# Varying an antibody against a DUF6751 family protein

The target is a DUF6751 family protein from Oscillospiraceae.

Target sequence: MIKAIETVTVVNHTLDGDDDIFRCTVVRGASWYWQNNVSVSESGLNSARLLKCRIPAGNVPEGLTVNPGDKIVLGALESVSAEEFGELAHTHESATVLDVHRNLFGVNRHIYIEGA

Starting antibody Fv, numbered sequentially along each chain (H: heavy, L: light; unprefixed residues are the target's): VH: QVQLQQSDAELVKPGASVKISCKASGYTFTSKAIHWVKQKPEQGLEWIGYIFPKNGKTKYNEKFKGKATLTADKSSSTAYMQLNSLTSEDSAVYFCKMNIAGYWGQGTTLTVSS VL: DIVMTQSQKFMSTSLGNRVSVTCKASQNVGRLLAWFQQKPGQSPKTLIYSASNRFSGVPDRFTGSGSGTDFTLTINNVQSEDLAEYFCQQYNDLPFTFGGGTKLEIK

Structure prediction before any mutation:
Amino acid sequence: MIKAIETVTVVNHTLDGDDDIFRCTVVRGASWYWQNNVSVSESGLNSARLLKCRIPAGNVPEGLTVNPGDKIVLGALESVSAEEFGELAHTHESATVLDVHRNLFGVNRHIYIEGA
Amino acid sequence: QVQLQQSDAELVKPGASVKISCKASGYTFTSKAIHWVKQKPEQGLEWIGYIFPKNGKTKYNEKFKGKATLTADKSSSTAYMQLNSLTSEDSAVYFCKMNIAGYWGQGTTLTVSS
Amino acid sequence: DIVMTQSQKFMSTSLGNRVSVTCKASQNVGRLLAWFQQKPGQSPKTLIYSASNRFSGVPDRFTGSGSGTDFTLTINNVQSEDLAEYFCQQYNDLPFTFGGGTKLEIK
Repeated sequence: MIKAIETVTVVNHTLDGDDDIFRCTVVRGASWYWQNNVSVSESGLNSARLLKCRIPAGNVPEGLTVNPGDKIVLGALESVSAEEFGELAHTHESATVLDVHRNLFGVNRHIYIEGA
Repeated sequence: QVQLQQSDAELVKPGASVKISCKASGYTFTSKAIHWVKQKPEQGLEWIGYIFPKNGKTKYNEKFKGKATLTADKSSSTAYMQLNSLTSEDSAVYFCKMNIAGYWGQGTTLTVSS
Repeated sequence: DIVMTQSQKFMSTSLGNRVSVTCKASQNVGRLLAWFQQKPGQSPKTLIYSASNRFSGVPDRFTGSGSGTDFTLTINNVQSEDLAEYFCQQYNDLPFTFGGGTKLEIK
């Protein structure tokens, strides 16, 4: 049973002329879980955290988009500047979106987001 | 047309402080962040930090905390970077820049020599 | 800190050729990557932001591509005035780090 009790914010990047614009969409009712991964490379052992976030279909705000390269933030944010976008990893629990899956079949329909 | 005019080159002694100015024109000064960048020939480009002139918010690269202090004067549309406790490692060209990916000042050469 | 690697420090080409300058991030930076041009004795100029968007006044022979960790600046129909050093910078996470630069020479 996925407990989707967290509030998260999806931060989309867009452009207005030469200005980077970051649109915040607050999502009430998501799950938020970090999975630790360990891997081996030429430089030795690597440890990384992978965010797994699920938004039940019933909690998806109208017009929500989530794309690789966006950020997802634990908590509610109303707006961010371009500079504040780059600060999110230091000021909030957050991740850069790596992959998005829309699970549209069955009884547990949701958006699944992986981030790091 | 956006222009960032920096103050002239400086020759200073080790241990001193210097304050580099960056005068902005051609846009609303308070609406855009001013970023500062250090360039040394063998070490490339390093991001120092930014200031948002509207409210004075600053953020620094941890490497430059304690070394650099960023300020802005809204009435003169001028941003400043003060560098303290200068050593030969601080000799470089310093740029101001409007936004993260925007217009650049012409650069200010700082030479720290005894 | 996110390390930005430009694996080729020097590149040579002839007028009219197509060249590609690469930049690799040590972790995913989305599309938040800029390219700058610095001609000898001058300050840098912004060419590309958001990985692929040309800054104002930049000729369309400069194109940017990529996302995530691998980025490319492509210069089509190289002109003599393209003699410069090219830097990438990520702005996805503090500190906003630069690549080491790629010097383009024209034979």

All structures and outcomes here are computed predictions, untested by experiment.

## 1. H:I100->F and L:D93->S

H:I100 in CDR-H3 packs against the target's helical A82 and E83, while L:D93 in CDR-L3 forms a salt bridge with K71. The variant scores far below the starting design, which remains the running best. No reliable binding pose emerges. Added bulk, lost charge or both could be responsible.

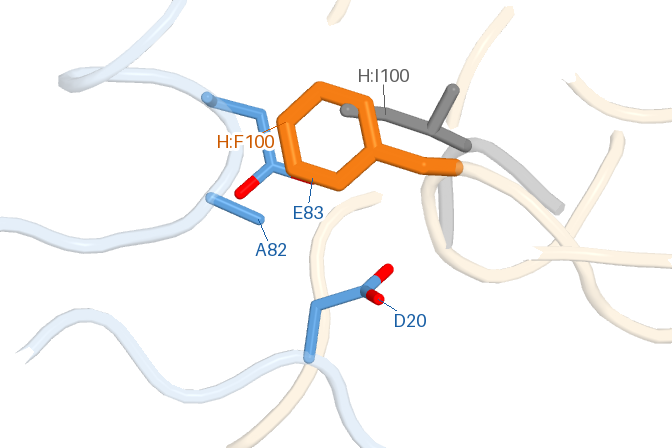
H:I100->F overlaid on the earlier pose near D20, A82 and E83, with the old side chain gray, the new one orange and target residues blue. These views use one predicted model apiece and draw its polar contacts as dashes; the text follows the consensus of the predictions, so the two can differ.

## 2. L:Y91->D

L:Y91 in CDR-L3 only brushes D20 and G86. Predicted affinity falls sharply, and the model cannot place the antibody with confidence. A carboxylate so near D20 would probably be repelled.

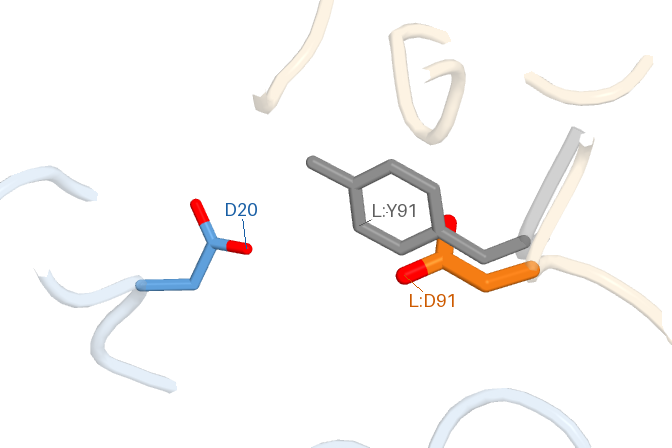
L:Y91->D beside target D20.

## 3. L:R31->W, L:S50->M and L:L94->Q

L:R31 in CDR-L1 grazes H13 and P68, and L:S50 in CDR-L2 grazes H13, L15 and D20. L:L94 in CDR-L3 packs against E87 and H90, its backbone hydrogen-bonding to G86 and H90. The modelled interaction gets much weaker. With the pose uncertain, no single change can be blamed.

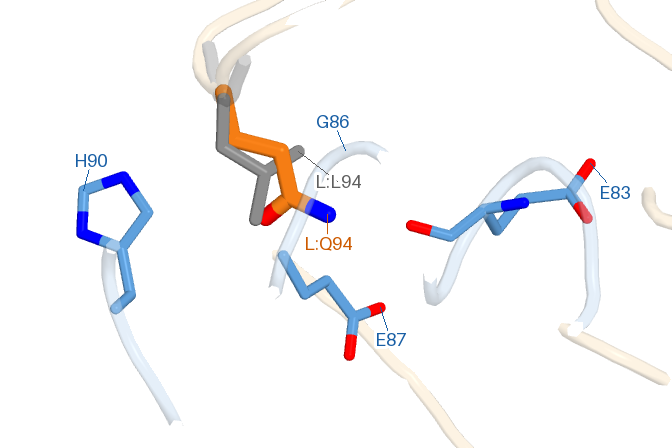
L:L94->Q overlaid on the earlier pose near E83, G86, E87 and H90.

## 4. L:N28->D

L:N28 in CDR-L1 rests against the target's L98. This variant scores below the running best. The aspartate makes no lasting contact, and L:Y49 loses its hydrogen bond to D18, although L:Y91 gains packing on D20. A short, charged side chain may be a poor partner for leucine.

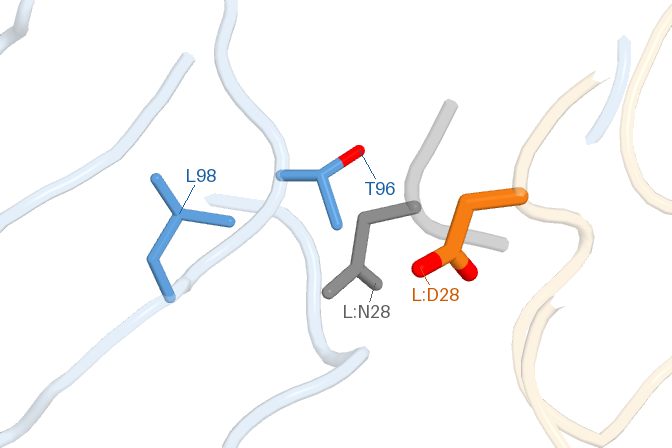
L:N28->D near T96 and L98.

## 5. H:N99->K, H:I100->V and L:L32->R

In CDR-H3, H:N99 hardly reaches E83, while H:I100 packs against A82 and E83. L:L32 in CDR-L1 lies against H13, F22 and F85. Predicted affinity rises, and all three changes enter the running best.

H:K99 forms a salt bridge with D19 and a hydrogen bond to the D18 backbone. L:R32 keeps the leucine's packing and adds hydrogen bonds to H13 and the G69 backbone. H:V100 merely skims E83. The new polar contacts plausibly outweigh the lost packing, though their separate contributions are unknown.

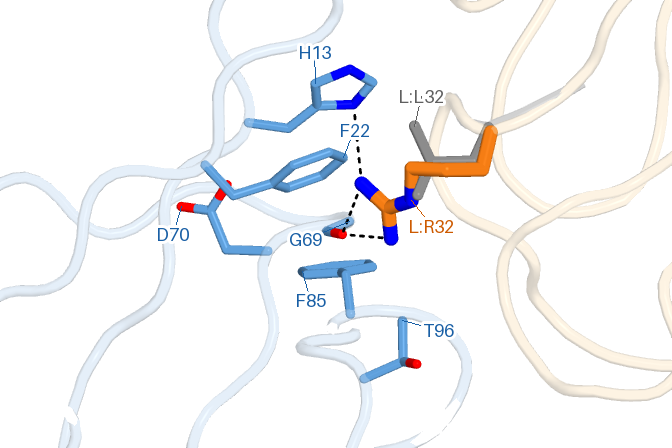
L:L32->R among H13, F22, G69 and F85.

## 6. L:L94->W

L:L94 packs against E87 and makes backbone hydrogen bonds with G86 and H90. With tryptophan, the modelled interaction gets weaker. The ring adds packing on G86 and H90 and the backbone bonds survive, but L:R31 loses packing on H13. The extra bulk may shift the antibody's seating.

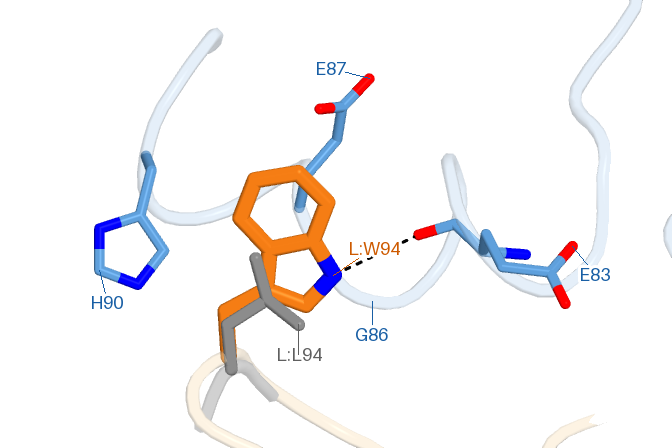
L:L94->W beside G86, E87 and H90.

## 7. L:R31->D, L:N92->D and L:L94->Y

L:R31 packs against H13 and hydrogen-bonds to its backbone. L:N92 in CDR-L3 bonds to T96 and, through its backbone, to K71. L:L94 sits against the helix at G86, E87 and H90. The variant scores far below the running best.

L:D31 bonds to H13 without packing, and L:Y94 reaches the E83 backbone. L:D92 gains a salt bridge with K71 but gives up T96, while L:D93 loses its own bridge and L:R32 its bond to H13. The new contacts apparently fail to replace the old.

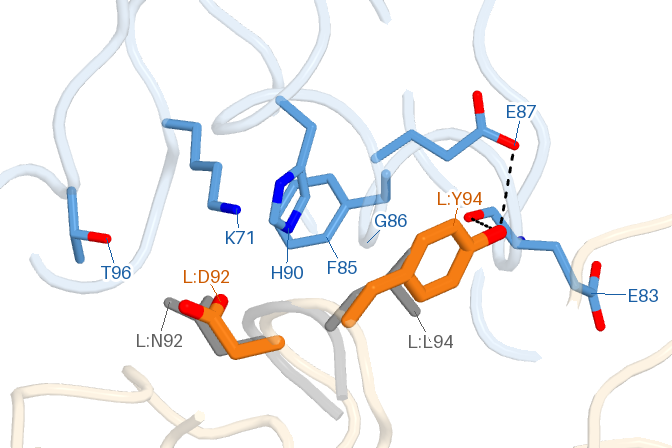
L:L94->Y and L:N92->D near K71, E83, E87, H90 and T96.

## 8. L:G30->K

L:G30 in CDR-L1 makes glancing contact with G69. Predicted affinity falls steeply, and no dependable pose is found. There may be no room for a side chain, or the loop may need glycine's flexibility.

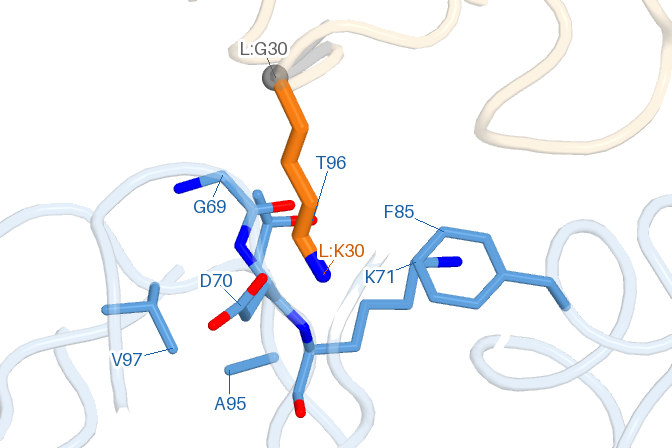
L:G30->K overlaid on the earlier pose near G69, D70, K71 and T96.

## 9. L:G30->H

The same glycine beside G69 now becomes histidine. The modelled interaction gets much weaker. The ring packs against G69, but neighbouring L:N28 and L:R31 lose their packing, and H:K99 its bond to D18. Despite gains elsewhere, including a salt bridge from H:K59 to E87, both substitutions suggest that bulk here disturbs the fit.

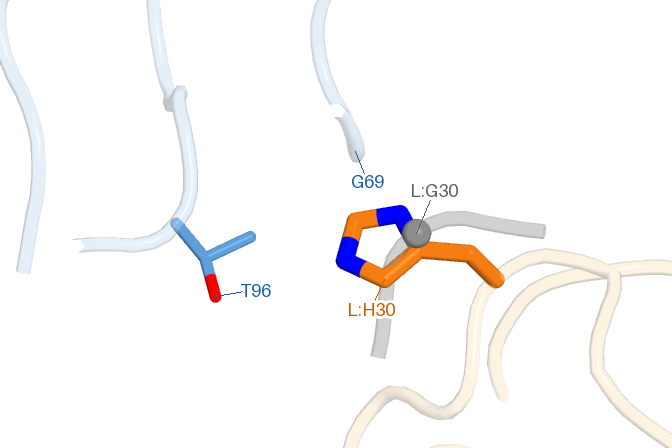
L:G30->H near G69 and T96.

## 10. L:D93->S

This change, now made alone, removes the aspartate that pairs with K71. It scores below the running best. Serine scarcely meets K71 or G86, and L:N92 loses its bond to T96. The salt bridge likely helps steady this part of CDR-L3.

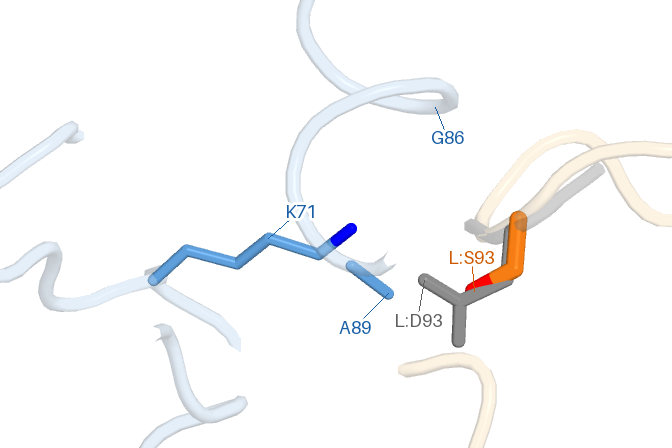
L:D93->S near K71, G86 and A89.

## 11. H:K32->S and L:N92->I

H:K32 in CDR-H1 forms a salt bridge with D19, and L:N92 hydrogen-bonds to K71 and T96. Predicted affinity falls a long way, leaving the pose unresolved. Serine cannot form the bridge, nor isoleucine a side-chain hydrogen bond, so either loss could matter.

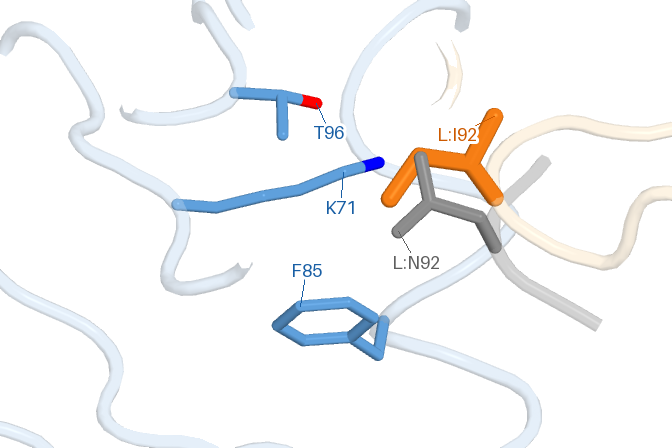
L:N92->I near K71, F85 and T96.

## 12. L:R32->F, L:F55->Y and L:Y91->E

L:R32 packs against H13, F22 and F85 and bonds to H13 and G69. L:F55 in CDR-L2 rests on D18, while L:Y91 packs against and hydrogen-bonds to D20. The variant scores far below the running best, with no trustworthy pose. As in variant 2, an acid near D20 is a suspect, though the other changes may contribute.

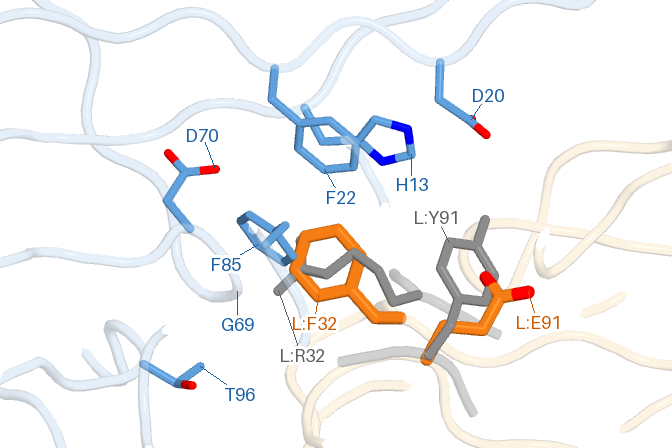
L:R32->F and L:Y91->E near H13, D20, F22 and F85.

## 13. H:V100->L

H:V100 has only marginal contact with E83. The modelled interaction gets stronger, and this variant becomes the running best. Leucine restores the packing on A82 and E83 that the original isoleucine made. Its extra carbon probably lets it reach a helix surface that valine falls short of.

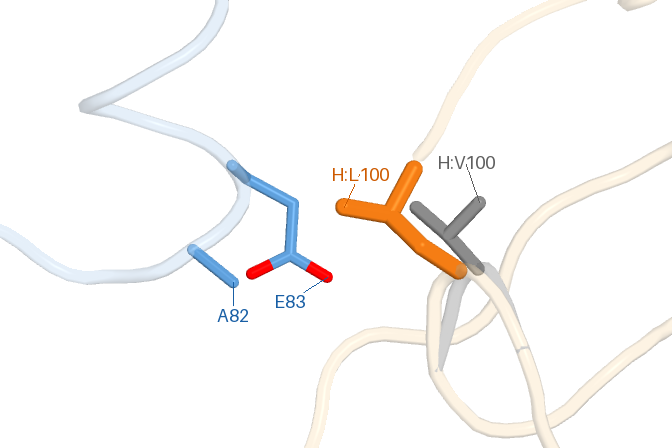
H:V100->L beside A82 and E83.

## 14. L:N28->E, L:N92->Q and L:D93->Q

L:N28 touches L98, L:N92 bonds to K71 and T96, and L:D93 pairs with K71. Predicted affinity holds about level, so the running best stays.

L:E28 spreads across P68, G69, T96 and L98. L:Q92 keeps the asparagine's bonds, adds one to the G69 backbone and packs against F85. These gains may offset the lost K71 salt bridge and lost hydrogen bonds to D18 and H90.

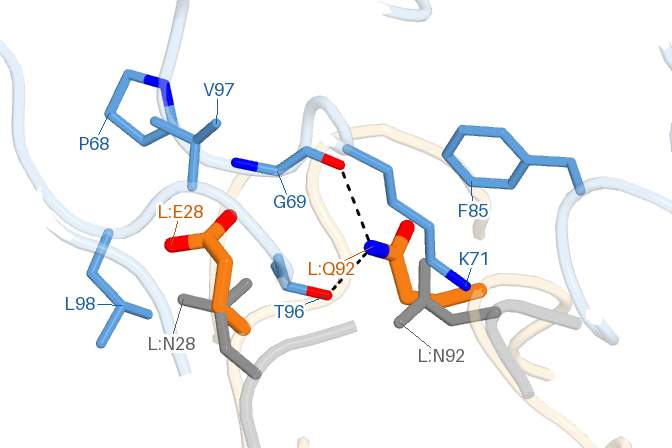
L:N92->Q and L:N28->E near P68, G69, F85, T96 and L98.

## 15. H:Y50->R

H:Y50 in CDR-H2 packs against E83 and E87 and hydrogen-bonds to E87. Predicted affinity falls heavily. Arginine forms a salt bridge with E87, but the ring's packing disappears, H:H35 loses packing on E83, and H:K57 loses its bridges to E84 and E87. The new charge seems to displace an existing partner.

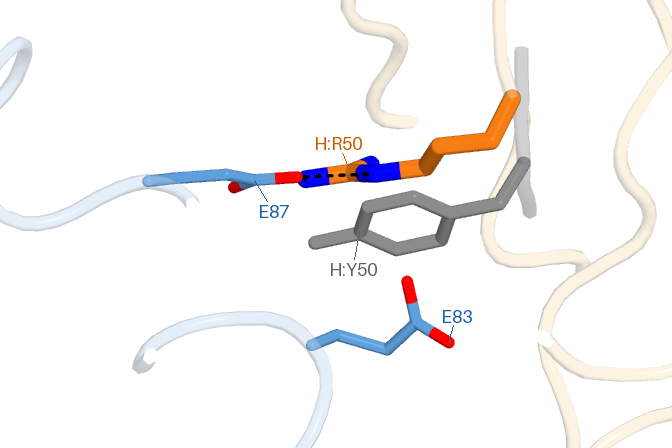
H:Y50->R beside E83 and E87.

## 16. L:R32->L and L:N92->D

L:R32 both packs and hydrogen-bonds around H13 and G69, while L:N92 bonds to K71 and T96. The modelled interaction gets weaker. Leucine keeps only the packing, and L:D92 is left with faint contacts. As in variant 7, L:D93 loses its salt bridge, hinting that adjacent aspartates interfere with each other, though neither variant tests this alone.

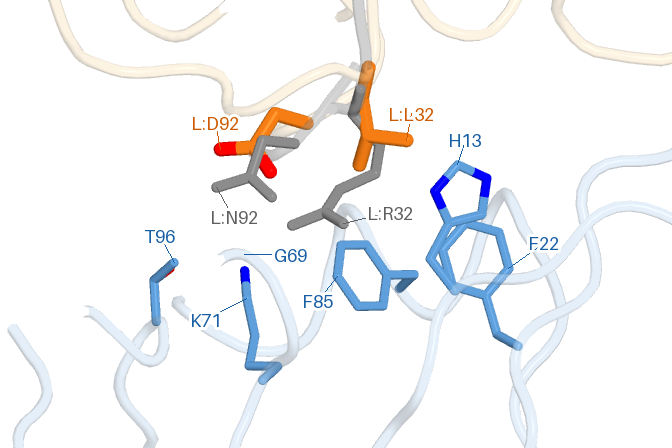
L:R32->L and L:N92->D near H13, G69, K71, F85 and T96.

## 17. H:Y50->R, L:F55->L and L:D93->L

H:Y50 lies against E83 and E87, L:F55 rests on D18, and L:D93 pairs with K71. This combination scores far below the running best and yields no credible pose. H:Y50->R was costly alone and may account for much of the drop.

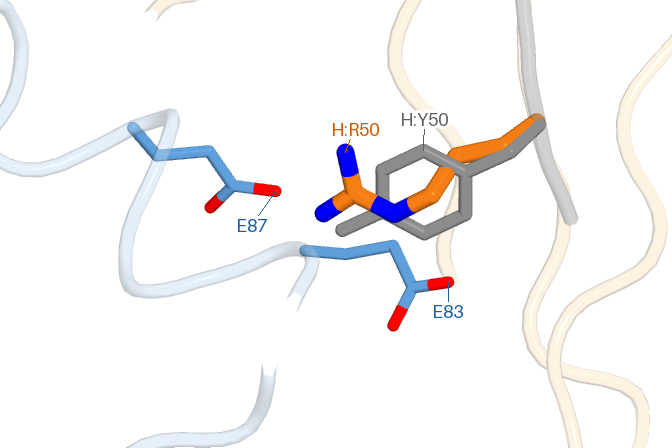
H:Y50->R overlaid on the earlier pose near E83 and E87.

## 18. L:N53->S and L:L94->I

L:N53 in CDR-L2 packs against the target's L15. L:L94 packs against E87 and H90, with backbone bonds to G86 and H90. Predicted affinity rises, and both changes join the running best. Isoleucine keeps the leucine's contacts, while L:S53 largely withdraws from L15 and L:S50 packs there instead. These contacts do not clearly explain the gain.

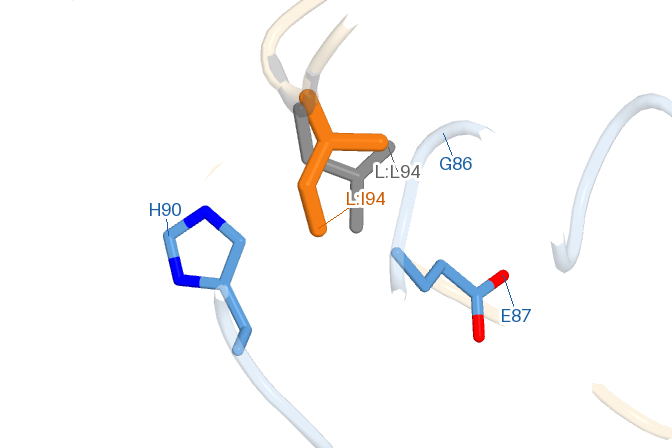
L:L94->I beside G86, E87 and H90.

## What this target wants

Variant 18 is the best overall, with a confidently modelled interface and predicted affinity far above the start. It carries H:N99->K, H:I100->L, L:L32->R, L:N53->S and L:L94->I.

Final sequence: VH: QVQLQQSDAELVKPGASVKISCKASGYTFTSKAIHWVKQKPEQGLEWIGYIFPKNGKTKYNEKFKGKATLTADKSSSTAYMQLNSLTSEDSAVYFCKMKLAGYWGQGTTLTVSS VL: DIVMTQSQKFMSTSLGNRVSVTCKASQNVGRRLAWFQQKPGQSPKTLIYSASSRFSGVPDRFTGSGSGTDFTLTINNVQSEDLAEYFCQQYNDIPFTFGGGTKLEIK

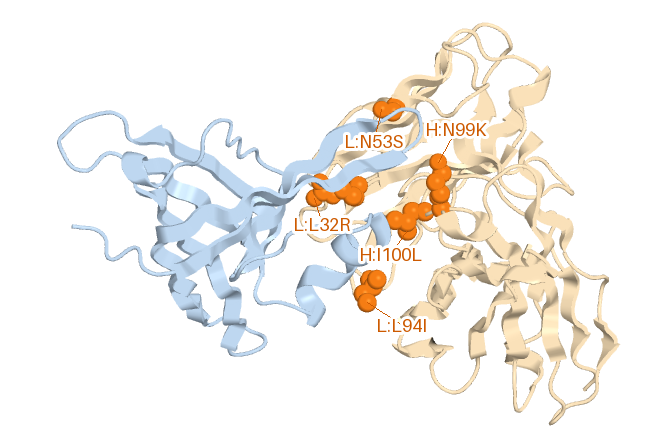
The final complex, with the target pale blue, the binder pale orange and the changed side chains as orange spheres.

Along the helix from A82 to H90, the predictions favor medium-sized aliphatic side chains at H:100 (leucine) and L:94 (isoleucine or leucine). They also favor tyrosine at H:50, with H:H35 bonding to E83 and H:K57 pairing with E84 and E87.

At the acidic stretch from D18 to D20, the favored designs have lysines at H:32 and H:99 and tyrosine at L:91. Around H13, F22 and G69, arginine at L:32 supplies both packing and hydrogen bonds. Near K71 and T96, the predictions favor an amide at L:92 and aspartate at L:93, although a variant with glutamine at both and glutamate at L:28 scores about the same.

The predictions argue against bulk at L:30, large aromatics at L:94, acids at L:91, aspartate at L:28 or L:92, and arginine at H:50. On this target, a new contact is a poor bargain when it costs those already in place.